The chemical problem at this site is how to cover a patch of leucine, isoleucine, valine and methionine side chains while accommodating the glutamates and exposed backbone around it. The target is the probable RNA 3'-terminal phosphate cyclase-like protein of Arabidopsis thaliana, and the binder is a nanobody. All structures are predicted, and every outcome reflects a computed interface score rather than a measurement.

Target sequence: MVMMKKMKGSQSFRQRLLLSTLSSTPISIDEIRADETIPGLRPHEVNLLRLLEIVTDDAVVDINETGTRLKYKPGTIVGGKNLVHSCSLSRSIGYYLEPLLLLGLFGKKPLSIRLKGITNDPRDASVDTFRSTTLNIIKRFGVPAEDLELKIEARGVAPNGGGEVLLTVPNIKTLSAVHWVEEGMVKKIRGTTFSTRVTSDFEHSMRFAARGIFNNLLPDVHIFQDHRAGAQAGKSPGYGISLAAETTTGCFISADTTVSCERPDETGELDVEKKERSPAEDTGVEVASWLLQEIEKGGVVDSTHQGLLFLLCALSEQDVSKVRVGTLSPYAVETLRNIKEFLGVKFAIKPDPLTGTVILKCTGSGLINLSRKLS

Starting nanobody: EVQLVESGGGLVQPGRSLTLSCAASGFTFSSYAYGWYRQAPGKQRELVAAISGGSTIYADSVKGRFTISRDNAKNSIYLQMNSLRPEDTALYYCARGRKYFVYSFDYWGQGTQVTVSS

Co-folded model of the target and the binder:
């Protein structure tokens, strides 16, 4: 009989499933939104469980009638080619990309999967941020660069989505520990604007505004336009901008946002409250300012990538990883708790008053991909 | 109120060394990046070296010969210049800029002259 880790509530659902699967730890979660007007799992959470059934063998998922209780026995991570998953529209594709990137590394076979849904939404990191920043963070842990790739086949925004990406993830044996404490200095800024079912003039306005801020800071700034038409434009009107700074030591710091007319809430119902539309120029200024704030916080990653960084350190070989970050985000603190709960990995946390940043150190759990197929 | 005061310039022979110093006052020293620029007669001002946090950057023409450093307790920035060449002759400026950027300097000292000749 396999002992189940007993848990309560809806918090950390994505990480609990990720860590359960990576550690082969069955979990039982009770009281999932039991006291809410609409109780139980949300559509994107159920959809994540379906995705886990696609990329693993022999997973067992048992959900009660109200969705307030989940028993999850993780399967073996297989990966595979020619996989397709339609993501729930209550969250973006980015919600699913985060766990998939880590799961795919420890699969029996390399992962190639098409994800359909919302590519850009403010509630999750955009597919642009994944491509420009998130993949580069993962590559620092010894993942082959050419085999880890995200292609944006079509863009989609709330409410109706219609976007599509192709994710490829190599299977590896282990992640390398890292010594990553030098932020460097910003040497270039790259960005992408997009527009779907609206005038591309919004892209020009966002680009112009962002460049106006950066031109006084550095010479190497380039923001690409990605106006989509026809089938590649998805099913809803929207526009947005994604920005990333690259430093002299190979750090990437990013910020993005998306503007759309309506979005589903997490229960799948449309939010019909009127939203004041931000002018495209103001959107460009907002994201550029946010990027500068993330850079000024210091650290080798932006605040939204701290959780991923710590997961990678904790999953890595049984050697010491040392990383520098800015002020810990609430999500990052939650991630540290979940890491300790599932992997038994503790981080030493030491402020650095010289820079106003924080150094974290751990010895990785030494996760080894024993099911990995060799050619 | 914001001041950057350079010192340590002078006349030296080729192959010798100099140390430039820059004393900073009137602001929180650790909140900024710092750089050394130089301007030779008839030429544009060029970056020599910059420092922010634990990171440094150098112009190709000085890499391996010059070292930038800082002392937070003394609010000072230094440029150690070794193996000096006549081409290093210039007015050297200390500059303060936005943390983590090497191209956005908003305050400049008056400069200190370095002359390398036999």
């Amino acid at each position: 009989m396999v002992m189940m880790k007993k848990m309560k509530g809806s918090q950390s659902f994505r990480q609990r499933l990720l860590l359960s699967t990576l550690s082969s730890t069955p979990i039982s979660i009770d009281e999932i939104r039991a006291d809410e007007t609409i109780p139980g799992l949300r559509p994107h959470e159920v959809n994540l469980l379906r995705l886990l059934e696609i990329v693993t063998d022999d997973a067992v998922v048992d959900i009660n009638e109200t969705g307030t209780r989940l028993k999850y026995k993780p399967g073996t991570i297989v990966g595979g080619k020619n996989l397709v998953h339609s993501c729930s529209l209550s969250r973006s594709i980015g919600y699913y990309l985060e766990p998939l990137l880590l799961l795919g590394l420890f699969g029996k076979k390399p992962l190639s999967i098409r994800l359909k849904g919302i590519t850009n939404d403010p509630r999750d990191a955009s597919v642009d941020t994944f491509r420009s920043t998130t993949l580069n963070i993962i590559k620092r842990f010894g993942v082959p660069a050419e085999d880890l790739e995200l292609k944006i086949e079509a863009r989609g925004v709330a409410p109706n989505g219609g976007g599509e990406v192709l994710l490829t993830v190599p299977n590896i044996k282990t992640l390398s520990a890292v010594h990553w404490v030098e932020e460097g200095m910003v040497k270039k800024i790259r960005g992408t604007t997009f527009s779907t079912r609206v005038t591309s003039d919004f892209e020009h306005s966002m680009r112009f505004a962002a460049r106006g801020i950066f031109n006084n800071l550095l010479p190497d700034v380039h923001i690409f336009q990605d106006h989509r038409a026809g089938a590649q434009a998805g099913k809803s009107p929207g526009y947005g901008i994604s920005l990333a700074a690259e430093t002299t030591t190979g750090c990437f710091i990013s910020a993005d946002t998306t503007v759309s007319c309506e979005r589903p809430d997490e229960t799948g119902e449309l939010d019909v409250e009127k939203k004041e539309r931000s002018p495209a120029e103001d959107t460009g200024v907002e994201v550029a300012s946010w990027l500068l704030q993330e850079i000024e916080k210091g650290g080798v990653v932006d605040s939204t990538h701290q959780g991923l960084l710590f997961l990678l350190c904790a999953l890595s070989e049984q050697d010491v990883s040392k990383v520098r970050v800015g002020t810990l985000s609430p999500y990052a603190v939650e991630t540290l708790r979940n890491i300790k709960e599932f992997l038994g990995v503790k981080f030493a946390i030491k402020p650095d008053p010289l820079t106003g940043t924080v150094i974290l150190k751990c010895t990785g759990s030494g996760l080894i991909n024993l099911s990995r197929k060799l050619s | 109120e914001v001041q950057l005061v350079e010192s340590g310039g002078g006349l030296v022979q080729p192959g010798r060394s100099l140390t430039l110093s820059c004393a900073a006052s009137g602001f929180t020293f650790s909140s900024y990046a710092y750089g050394w620029y130089r301007q030779a007669p008839g030429k544009q001002r060029e970056l020599v070296a910059a420092i922010s946090g634990g990171s440094t950057i150098y112009a190709d023409s000085v890499k391996g010969r010059f070292t930038i450093s800082r002392d937070n307790a003394k609010n000072s920035i230094y440029l150690q210049m070794n193996s000096l060449r006549p081409e290093d002759t210039a007015l050297y400026y200390c500059a303060r800029g936005r943390k983590y950027f090497v191209y956005s300097f908003d305050y400049w000292g008056q400069g200190t002259q370095v002359t390398v000749s036999s």

Numbering is sequential along each chain, not by an antibody scheme. In the starting model, CDR3 sets F101 against target V186, L217, L292 and I295. Binder Y100 hydrogen-bonds to target E183, and binder R98 forms a salt bridge with target E296. CDR2 gathers around target M185. This design is the current lead until something outranks it, and each trial is built on, and compared with, the current lead.

Trial 1, A50->Y/S52->Y/F101->V, ranks far worse. It yields no reliable pose, so the new contacts are unknown. Valine probably cannot fill the hydrophobic patch as F101 does, and two tyrosines in CDR2 may crowd target M185, but these effects cannot be separated.

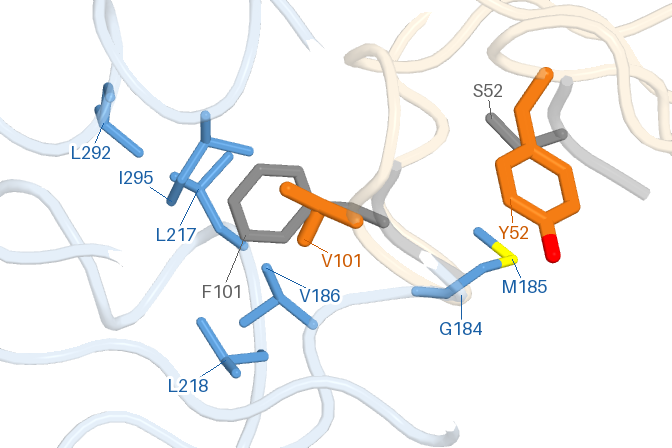
F101->V and S52->Y near target M185, V186, L217, L292 and I295, with old side chains gray, new ones orange and target residues blue. Each close-up shows one of several predicted models, with close polar atoms joined by dashes; the text counts only contacts that most of the models share.

Trial 2, S55->A/Y103->T/S104->Y, ranks about the same and is not kept. In CDR3, T103 still touches target L218 and P219, while Y104 extends the serine's contact with target L217 to N216 and L218. In CDR2, A55 lacks the hydroxyl that bonded to the backbone of target G184. Gains and losses may cancel.

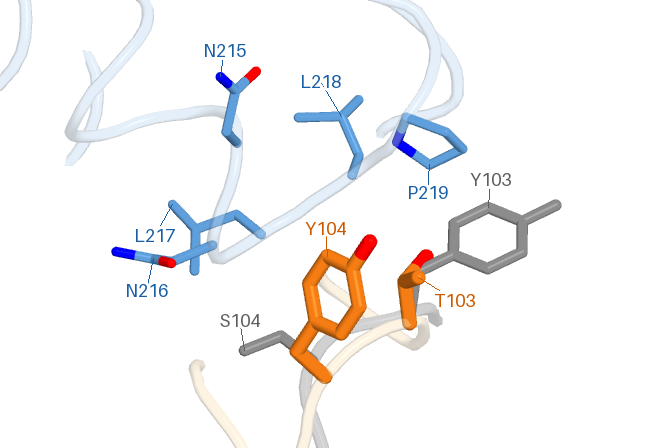
S104->Y and Y103->T beside target N215 through P219.

Trial 3, S31->N/Y103->T/S104->Y, ranks slightly higher and becomes the current lead. Y104 now lies along target N215 through P219, T103 holds the old tyrosine's contacts, and binder F101 also reaches target L218. N31, in CDR1, makes no lasting contact. The broad ring at 104 is a plausible contributor, though it is not tested alone.

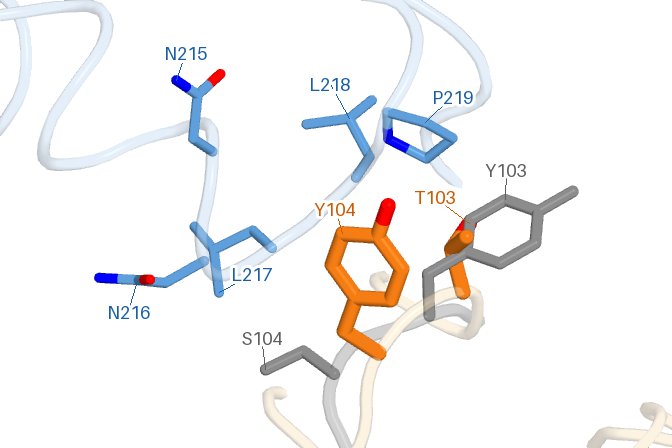
S104->Y and Y103->T with target N215, N216, L217, L218 and P219.

In trial 4, N31->S/G54->K/T103->E is inferior by the score and is dropped. Position 31 stays off the target, and K54 in CDR2 meets target E182, which glycine only grazed. However, E103 keeps target P219 but loses L218, and binder Y104 loses target N215 and L218. A long, charged side chain at 103 may unsettle this part of CDR3.

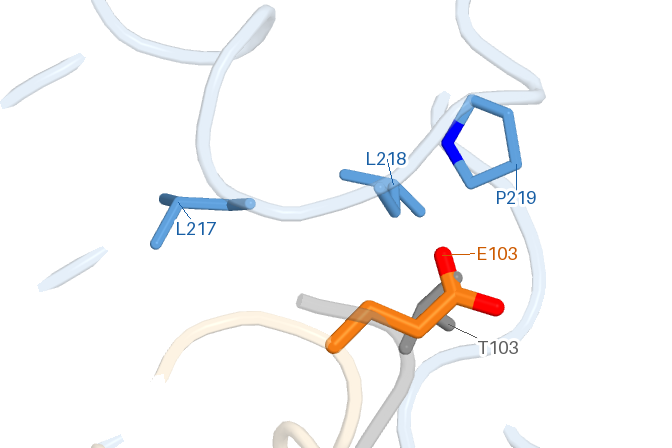
T103->E next to target L217, L218 and P219.

Trial 5, N31->S/G97->D/T103->R, ranks far lower, so the current lead stands. Like glutamate, R103 touches target P219 without L218, and binder Y104 again loses target N215. Neither S31 nor D97 contacts the target steadily. Replacing glycine at the base of CDR3 could strain the loop, but the contacts alone do not explain so large a drop.

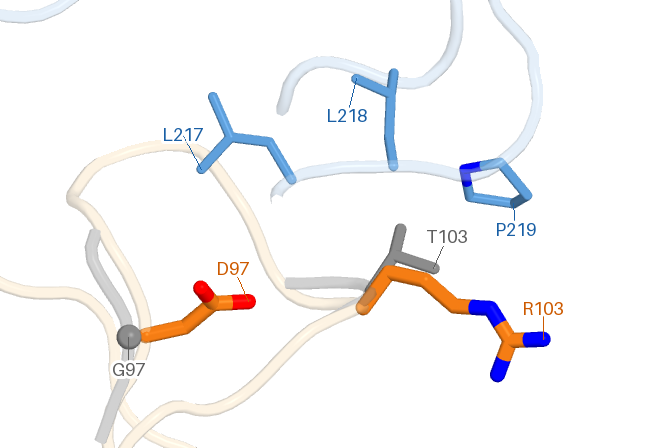
T103->R and G97->D, shown with target L217, L218 and P219.

Trial 6, N31->S/A33->S, is expected to help and becomes the current lead, restoring the original serine at 31. Neither CDR1 position has a steady target contact before or after. An indirect effect on loop shape is possible, but the interface offers no explanation.

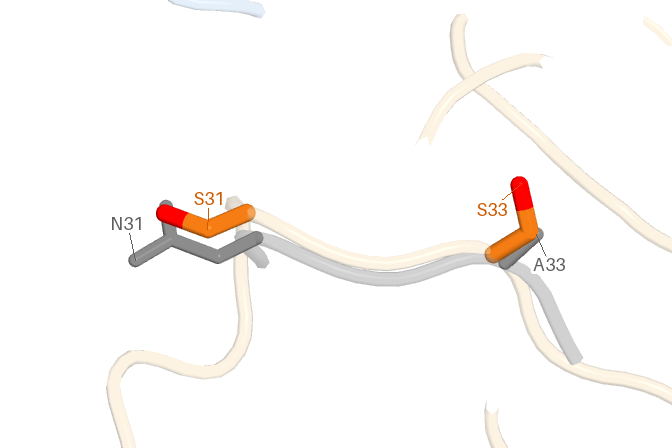
N31->S and A33->S, with no target residue close enough to draw.

With S33->A/S52->A, trial 7 ranks far worse and is discarded. Position 33 remains out of contact, and A52 in CDR2 rests against target M185 just as serine did. Each swap removes a hydroxyl, so lost hydrogen bonds within the nanobody are one guess at a cause the target contacts do not reveal.

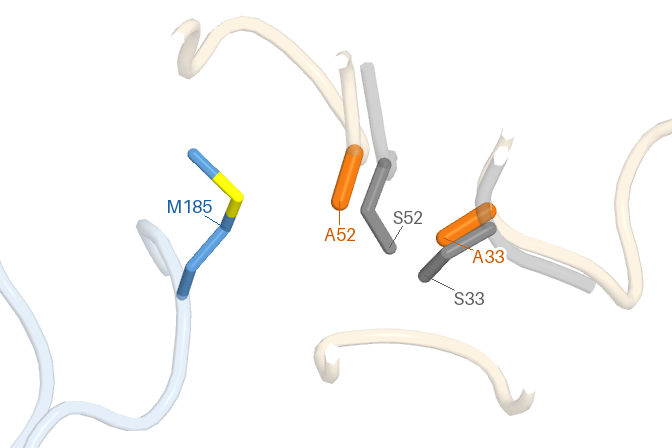
S52->A and S33->A, shown with target M185.

Trial 8, I51->Y/I57->F/Y104->R, is expected to hurt and is not kept. In CDR2, Y51 still only brushes target M185, and F57 leans on it as isoleucine did. R104 hydrogen-bonds to the backbone of target N215 and L218, while binder T103 gains a bond to the target L217 backbone but loses its packing with L218. The new polar bonds may not repay the loss of the ring, or the bulkier CDR2 may fit poorly.

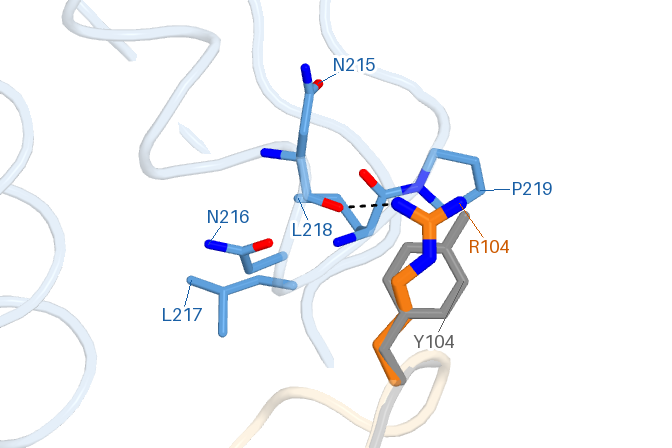
Y104->R alongside target N215 through P219.

The single swap T103->D in trial 9 leaves the ranking about level and the current lead unchanged. Aspartate retains both target L218 and P219, as tyrosine and threonine do. This suggests that negative charge is tolerated here, and that the lost contact with glutamate or arginine reflects their long, flexible chains or the accompanying swaps.

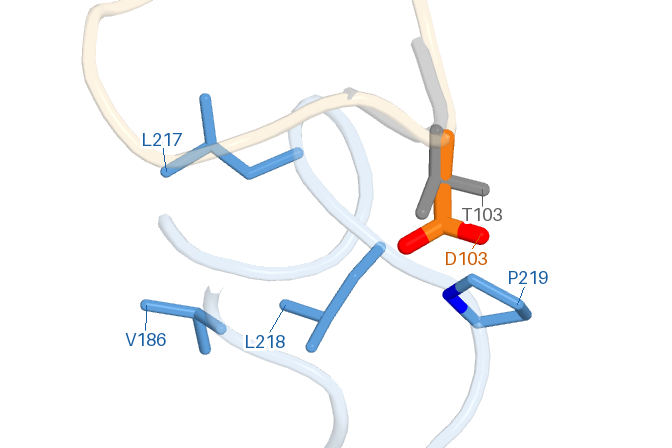
T103->D near target V186, L217, L218 and P219.

Trial 10, T103->D/Y107->V, is slightly superior by the score, and both swaps enter the current lead. D103 again preserves threonine's contacts, while position 107, at the end of CDR3, has no steady contact as either residue. Since T103->D alone is neutral, the small gain seems to come from V107 or the pairing, presumably indirectly.

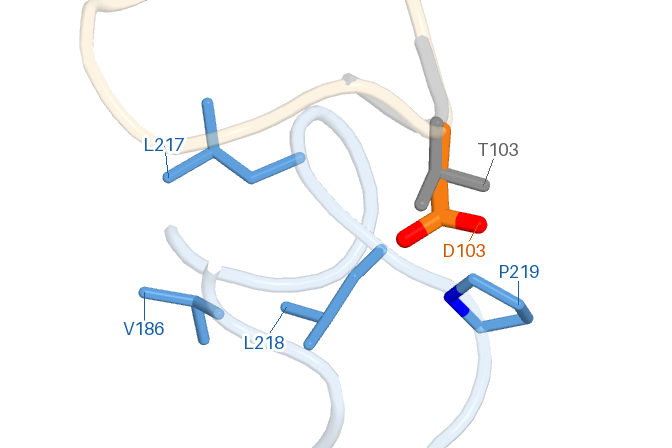
T103->D with target V186 and L217 through P219.

Trial 11, S33->A/Y34->M/F105->M, ranks neither better nor worse and is set aside. None of these positions, two in CDR1 and one in CDR3, engages the target before or after. Serine at 33 is apparently dispensable in this combination.

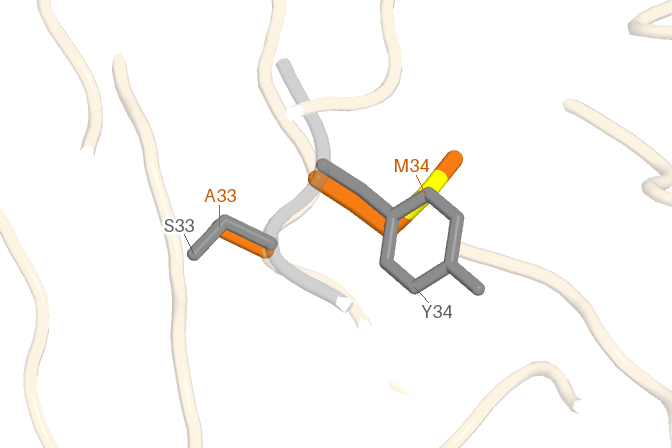
S33->A and Y34->M, with no target residue near enough to show.

For trial 12, S33->A/Y104->F/F105->M makes little difference to the score, and the current lead stays. F104 covers the same target stretch as tyrosine, N215 through P219, suggesting that the ring matters more than its hydroxyl. Positions 33 and 105 remain off the target. Binder R98 loses its salt bridge to target E296, and binder S55 its contact with target M185, without an evident net cost.

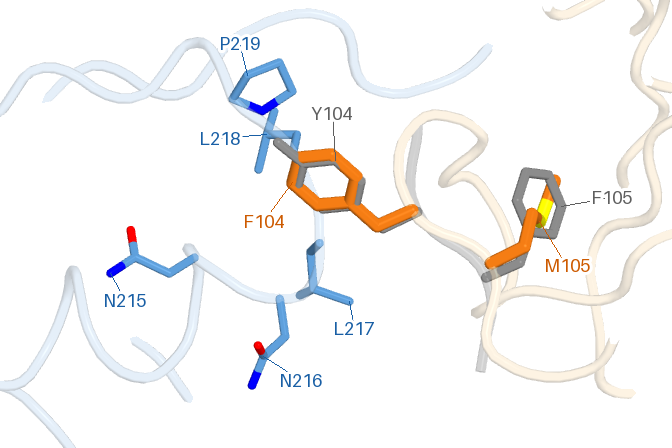
Y104->F and F105->M, shown with target N215 through P219.

Trial 13 makes F105->M alone, which ranks about equal and is not adopted. Neither side chain holds a target contact. CDR2 adjusts, with A50 meeting target M185 and S55 trading that residue for hydrogen bonds to target E182, to no apparent advantage.

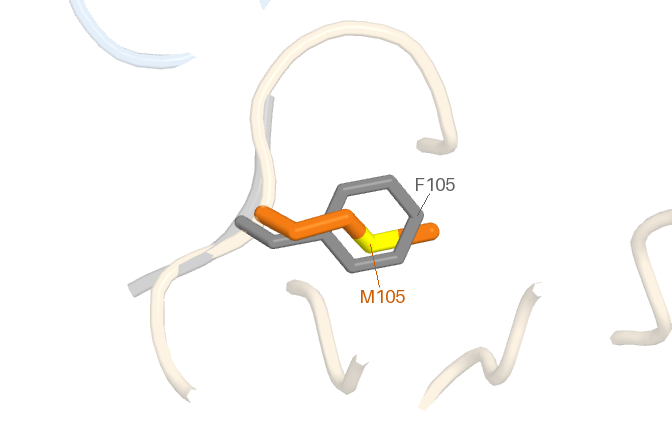
F105->M, with no target residue within drawing range.

Trial 14, S33->A/Y34->L, is expected neither to help nor to hurt, and is not kept. Both CDR1 positions stay clear of the target. Binder S55 exchanges its contact with target M185 for a bond to the E183 backbone, and the R98 salt bridge again disappears. With S33->A now present in three neutral trials, S52->A looks the likelier cause of the drop in trial 7, although the backgrounds differ.

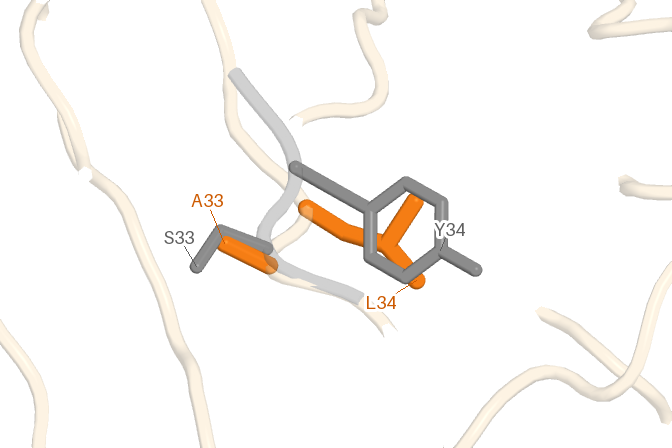
S33->A and Y34->L, with no target residue close enough to appear.

The best design overall comes from trial 10 and carries A33->S/Y103->D/S104->Y/Y107->V. It ranks far better than the start, and its predicted interface is moderately confident.

Final nanobody: EVQLVESGGGLVQPGRSLTLSCAASGFTFSSYSYGWYRQAPGKQRELVAAISGGSTIYADSVKGRFTISRDNAKNSIYLQMNSLRPEDTALYYCARGRKYFVDYFDVWGQGTQVTVSS

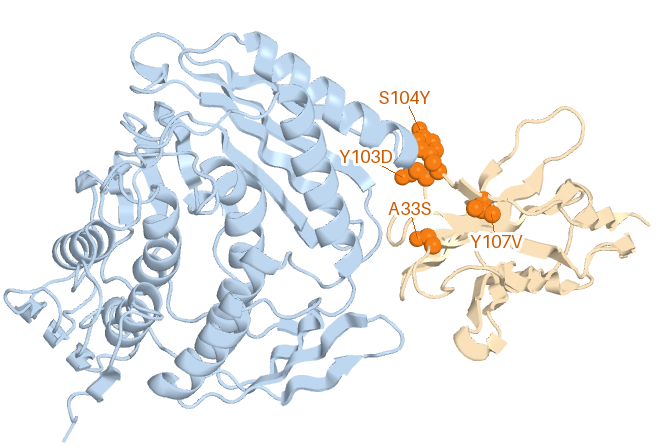
The final complex, with the target pale blue, the binder pale orange and side chains that differ from the start as orange spheres.

For this target, the predictions favor an aromatic CDR3. F101 covers the hydrophobic patch, Y100 bonds to target E183 and pairs backbones with V186, and tyrosine or phenylalanine at 104 lies along target N215 through P219. Compact threonine or aspartate suits position 103. At the rim, binder K99 bonds to the backbone of target T355, while the salt bridge from binder R98 appears optional. Binder S52, S55, I57 and V102 surround target M185, and serine is the best-supported choice at 52.

The lower-ranked designs argue against shrinking F101, adding aromatics to CDR2, replacing G97 with aspartate, or putting long charged residues at 103 or 104. Each caution is an inference, because those swaps were only made alongside others.